# Fitting a minibinder to an archaeal URO-D domain protein

The target is an archaeal protein containing a uroporphyrinogen decarboxylase (URO-D) domain. Its binding site combines largely hydrophobic strands and helices with loops bearing acidic residues.

Target sequence: MDFLKKLARNITKNLIEVAKGWCDAGFEIVTWADDCAYKGRVMFPPAVFHDLIEPIYTTLNMYCHKRGVLTFFHSDGFTEPFFEGLIRSGFDGIQSLEPAAGMDLAHLKEAYGNEVCLIGNLDCSELLPFGKPADVVAATKRCLRVAAKGGGYILGPTTDITDACKPENIKVMMDTLLKHGGYNRQGF

Starting binder, 65 residues: SLKPRVKRDDQVILDFQVGNLSLYVIPNDDGTPEFIIFYYPDGDDDDDEKAKKIIKKLIKLFRRR

Initially, binder residues 12 to 18 run along the target from Leu155 to Ile161, while the binder's second helix lies against target Ile170 and Lys171. All structures, and all gains, losses and ties, are computed rather than measured. Each mutant is made from the best design so far, the incumbent, and its mutations are kept only if it improves on that design.

## 1. Positions 12 and 15

With methionine in place of Val12 and glutamate in place of Asp15, we'd expect weaker binding than the incumbent's. Val12 nestles among target Leu144, Ala148, Tyr153 and Leu177, while Asp15 pairs its backbone with target Leu155. Methionine may be too long for the pocket, but the mutant cannot be placed reliably, and neither mutation is tested alone.

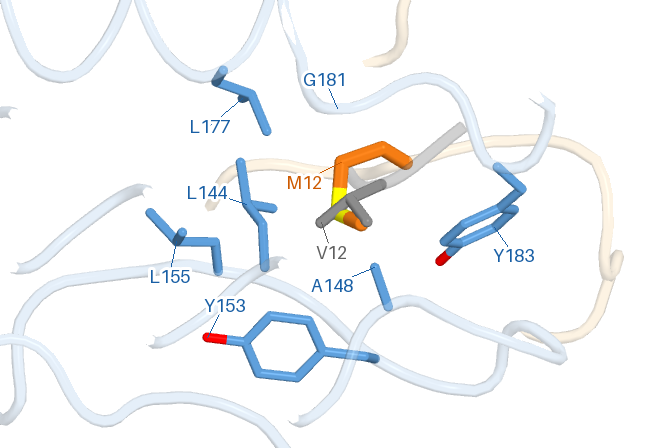
Methionine (orange) replaces binder Val12 (gray) among target residues (blue) including Leu144, Tyr153 and Leu177. Each close-up shows one of several predicted models, with close polar atoms joined by dashes; the discussion ignores those that don't recur across predictions.

## 2. Positions 6 and 14

Leucine in place of Val6, with histidine in place of Leu14, has an unfavorable predicted effect. Val6 touches target Leu70, and Leu14, on the first strand, meets target Leu155, Met173, Met174 and Leu177. The new contacts are uncertain, though a polar ring probably suits that oily patch poorly.

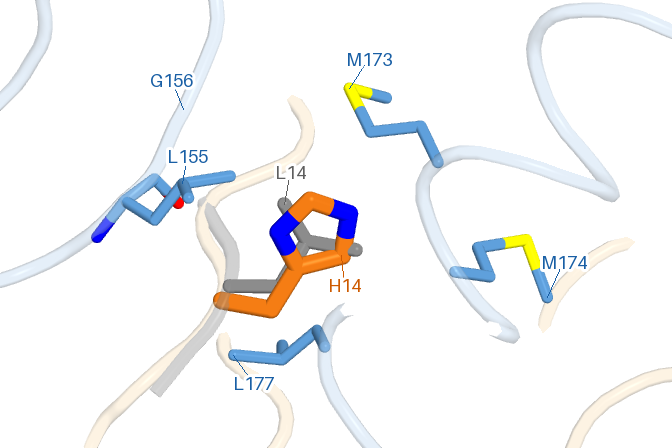
Histidine replaces binder Leu14 near target Leu155, Met173, Met174 and Leu177.

## 3. Positions 16 and 61

Seemingly, histidine in place of Phe16 and phenylalanine in place of Leu61 lower the modelled affinity. Phe16 rests on target Pro157, Ile161, Ile170 and Met173, and Leu61 on target Pro167, Ile170 and Lys171. Added polarity or added bulk could be responsible, but no dependable arrangement emerges to settle the question.

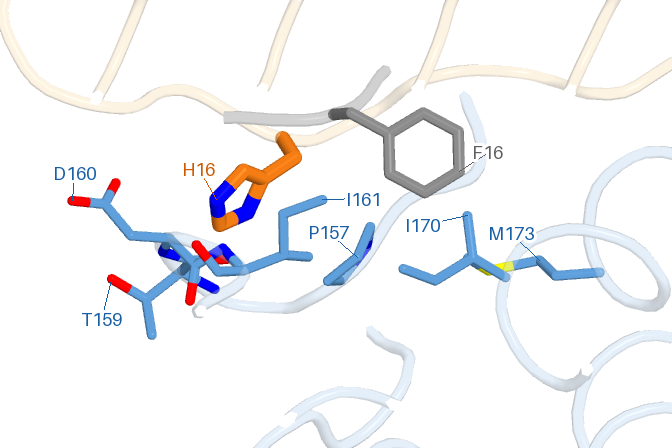
Histidine replaces binder Phe16, overlaid on the earlier pose beside target Pro157, Ile161 and Ile170.

## 4. Position 14

For the mutant with arginine in place of Leu14, we'd expect weaker binding. Here the loss belongs to a single mutation. Although the new geometry is unresolved, the likely cost is bringing a long, charged side chain to the target's leucines and methionines.

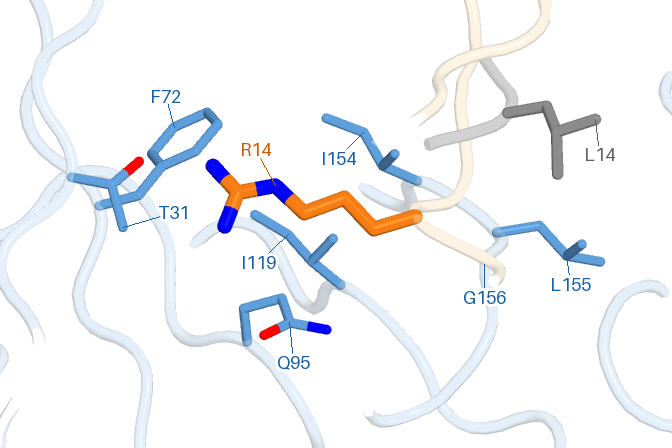
Arginine replaces binder Leu14, overlaid on the earlier pose with target Phe72, Gln95 and Leu155.

## 5. Positions 58 and 64

The computed effect of isoleucine in place of Leu58 and phenylalanine in place of Arg64 is unfavorable. Leu58 lies against target Ile161 and Ile170, and Arg64's backbone hydrogen-bonds to target Lys171. The mutant's placement is doubtful; isoleucine, branched close to the backbone, may fit the binder's helix less well.

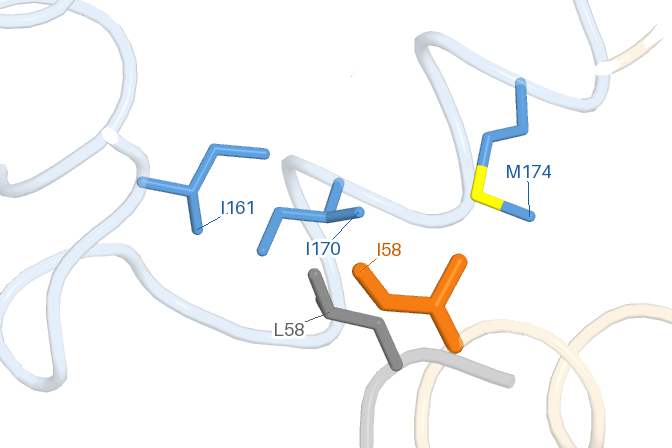
Isoleucine replaces binder Leu58 near target Ile161, Ile170 and Met174.

## 6. Position 62

With leucine in place of Phe62, predicted affinity appears higher, and this mutant becomes the incumbent. From the second helix, phenylalanine reaches target Ile170, Lys171 and Met174; leucine keeps only Met174. Elsewhere, binder Asp15 gains a hydrogen bond to target Gln95, while some first-helix contacts lapse. The smaller side chain may let the binder settle differently, since its own contacts do not explain the gain.

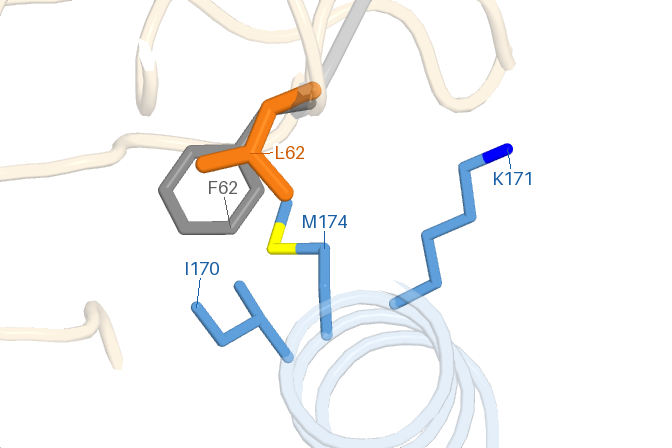
Leucine replaces binder Phe62 beside target Ile170, Lys171 and Met174.

## 7. Positions 27 and 58

With isoleucine in place of both Pro27 and Leu58, we'd expect far weaker binding. Pro27, on the second strand, contacts target Met174 and Leu178, while Leu58 meets target Ile161 and Ile170. No trustworthy complex shows what succeeds those contacts. Isoleucine at 58 again accompanies a loss, though never in isolation.

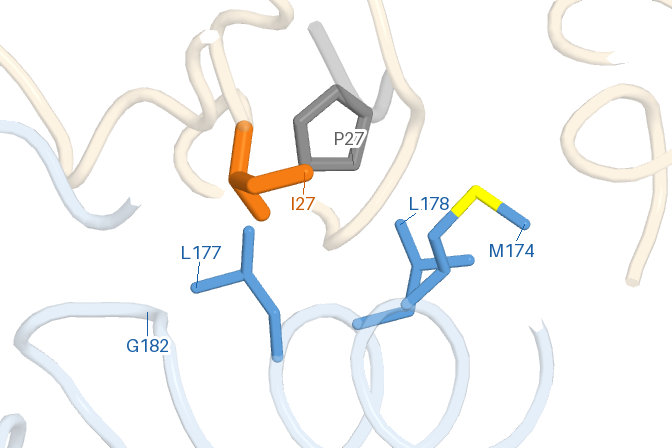
Isoleucine replaces binder Pro27 near target Met174 and Leu178.

## 8. Positions 15 and 38

Phenylalanine in place of Asp15, with glutamate in place of Phe38, has a favorable predicted effect, and both are carried forward. Phe15 preserves the backbone pairing with target Leu155 and trades a hydrogen bond to target Gln95 for packing against Gln95 and Ile119. On the third strand, Glu38 retains contact with target Phe27 and adds a hydrogen bond to the backbone of target Glu28. Either the nonpolar burial or the new bond could account for the improvement.

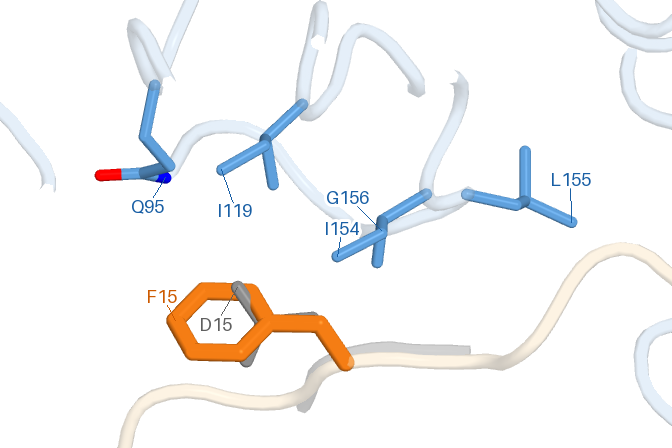
Phenylalanine replaces binder Asp15 beside target Gln95, Ile119 and Leu155.

## 9. Positions 14 and 54

Tyrosine in place of Leu14 and lysine in place of Ile54 seemingly leave computed affinity far lower. Tyrosine extends beyond target Leu155 and Met173 to Gly156, Pro157, Met174 and Leu177. Position 54, in the second helix, exchanges contact with target Thr162 for a salt bridge to Asp163. More contact need not mean better fit: tyrosine may crowd the site or bury its hydroxyl, and nearby binder residues Gln11 and Val12 lose interactions.

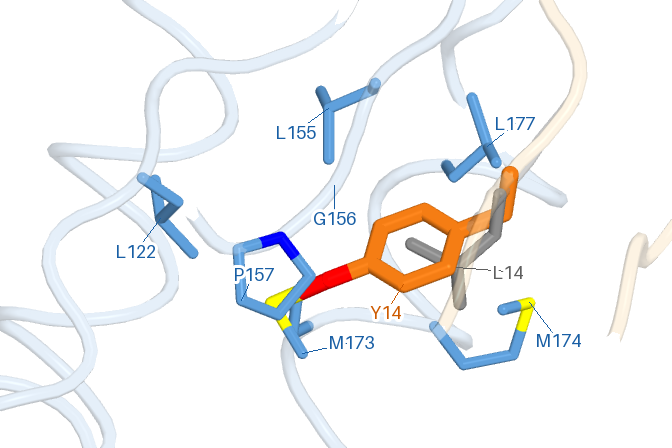
Tyrosine replaces binder Leu14 among target Leu155, Pro157, Met173 and Leu177.

## 10. Positions 2 and 9

With arginine in place of Leu2 and glutamate in place of Asp9, we'd expect binding on par with that of the incumbent, which stays. Leu2 has no stable partner here, and arginine only grazes target Glu28. Either acid at position 9 merely brushes target Tyr183, so both side chains seem peripheral.

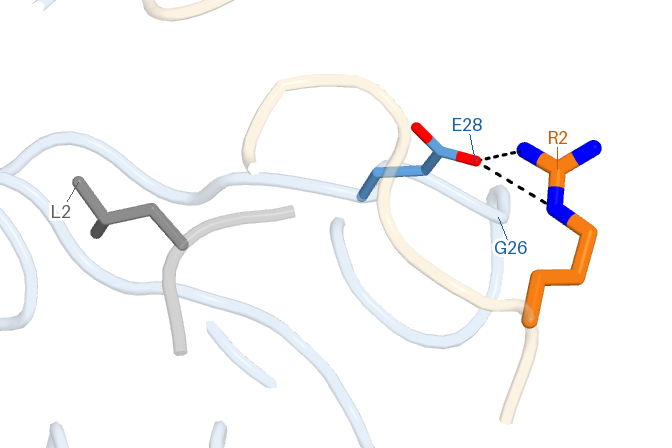
Arginine replaces binder Leu2 near target Gly26 and Glu28, with the old binder overlaid on the new pose.

## 11. Positions 15 and 18

The modelled effect of tryptophan in place of Phe15 and isoleucine in place of Val18 is unfavorable. Tryptophan adds target Phe72 to its contacts, and isoleucine sits more firmly on target Ile161. However, the binder shifts, and its Asp10 and Gln11 lose hydrogen bonds to target Tyr183 and Leu177. The extra bulk may come at that loop's expense.

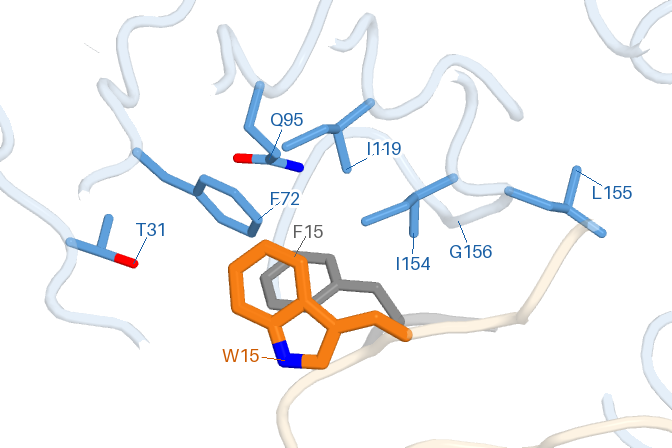
Tryptophan replaces binder Phe15 beside target Phe72, Gln95 and Ile119.

## 12. Positions 39 and 41

With alanine in place of both Tyr39 and Pro41, predicted affinity appears higher, and the pair is kept. The original third-strand residues only skim target Phe27 and Trp22, respectively. Ala39 now pairs its backbone with target Ile29 and Thr31, and Ala41 with target Thr31 and Ala33. They also fit against target Trp22, Phe27 and Trp32. Removing proline frees a backbone NH, and trimming tyrosine plausibly lets the strands approach.

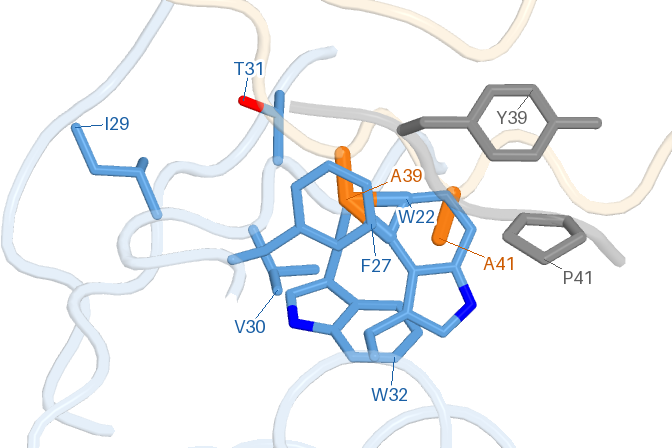
Alanines replace binder Tyr39 and Pro41 near target Trp22, Ile29 and Thr31, with the old binder overlaid on the new pose.

## 13. Positions 37 and 38

For proline in place of Ile37 and tryptophan in place of Glu38, we'd expect much weaker binding. Position 37 hardly reaches target Phe27 either way. Glu38 hydrogen-bonds to the backbone of target Glu28 and Ile29 despite the nearby like charge, whereas tryptophan only leans on Ile29. Those lost bonds may matter, and proline may also distort the strand.

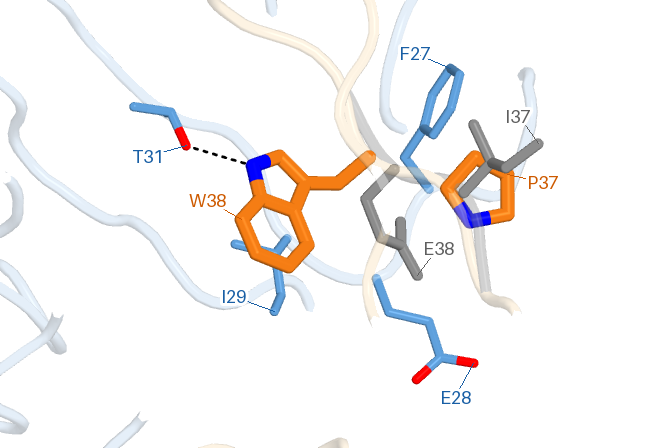
Proline and tryptophan replace binder Ile37 and Glu38 near target Phe27, Glu28 and Ile29.

## 14. Positions 16 and 54

Leucine in place of Phe16, with arginine in place of Ile54, has a favorable computed effect, and both join the incumbent. Leucine holds target Pro157 and Ile161 but releases Ile170 and Met173. Where isoleucine made only glancing contact, arginine forms a salt bridge with target Asp160 and a hydrogen bond to the backbone of Ile161. These are an attractive explanation, although the mutations' contributions cannot be separated.

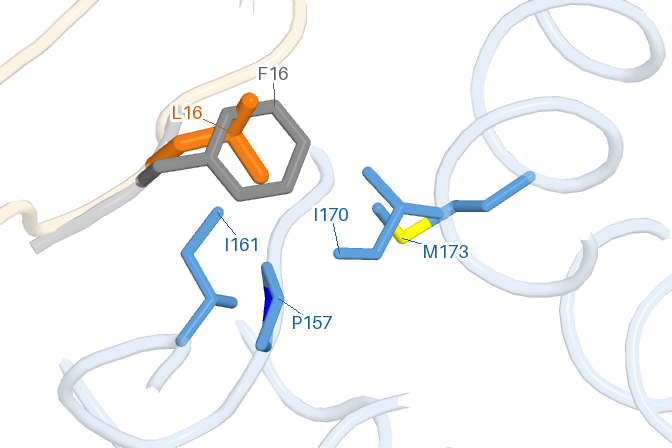
Leucine replaces binder Phe16 near target Pro157, Ile161, Ile170 and Met173.

## 15. Positions 11 and 43

Seemingly, histidine in place of Gln11 and asparagine in place of Gly43 leave predicted affinity about the same, so neither is kept. Histidine swaps a hydrogen bond to the backbone of target Gly181 for one to Leu178 and adds packing nearby. Loop position 43 still lacks a steady partner. Contacts lost by binder Leu2 and Lys3 may offset any benefit.

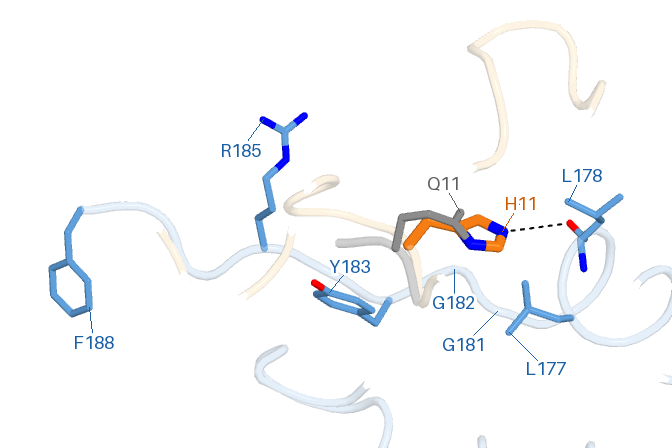
Histidine replaces binder Gln11 beside target Leu177, Leu178 and Gly181.

## 16. Positions 40 and 54

With valine in place of Tyr40 and glutamine in place of Arg54, we'd expect weaker binding. Tyr40 lies on target Thr31 and Ala33 and hydrogen-bonds to His74; valine scarcely meets target Trp22. Glutamine gives up arginine's links to target Asp160 and Ile161. Either loss could explain the decline.

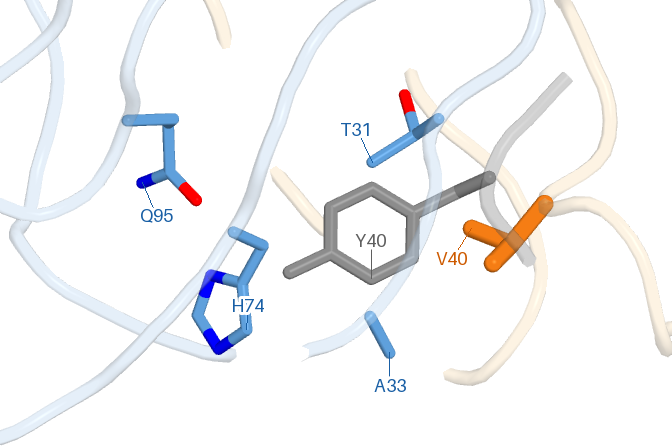
Valine replaces binder Tyr40 near target Thr31, Ala33 and His74.

## What the target asks of a binder

The best design is mutant 14, predicted to bind far better than the start. It carries Phe15, Leu16, Glu38, Ala39, Ala41, Arg54 and Leu62.

Final sequence: SLKPRVKRDDQVILFLQVGNLSLYVIPNDDGTPEFIIEAYADGDDDDDEKAKKRIKKLIKLLRRR

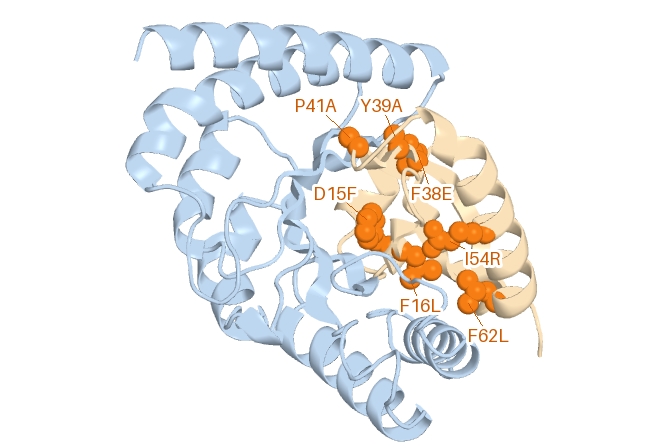
The final complex, with the target pale blue, the binder pale orange and the mutated side chains as orange spheres.

The predictions favor backbone pairing, both from binder residues 10 to 17 and from the third strand, where alanines at 39 and 41 lie along target residues 29 to 33. They favor moderately sized hydrophobic side chains at binder positions 12, 14, 16, 58 and 62, with phenylalanine at 15. Polar anchors complete the fit: Glu38 to the target's backbone, Tyr40 to its His74 and Arg54 to its Asp160.

They disfavor arginine at 14 most clearly. Paired mutations also caution against polar rings at 14 or 16, extra bulk at 12, tryptophan at 15 or 38, isoleucine at 58, and proline in or beside the third strand's pairing segment. In these models, a larger side chain that touches more of the target is often a poor bargain when neighboring hydrogen bonds give way.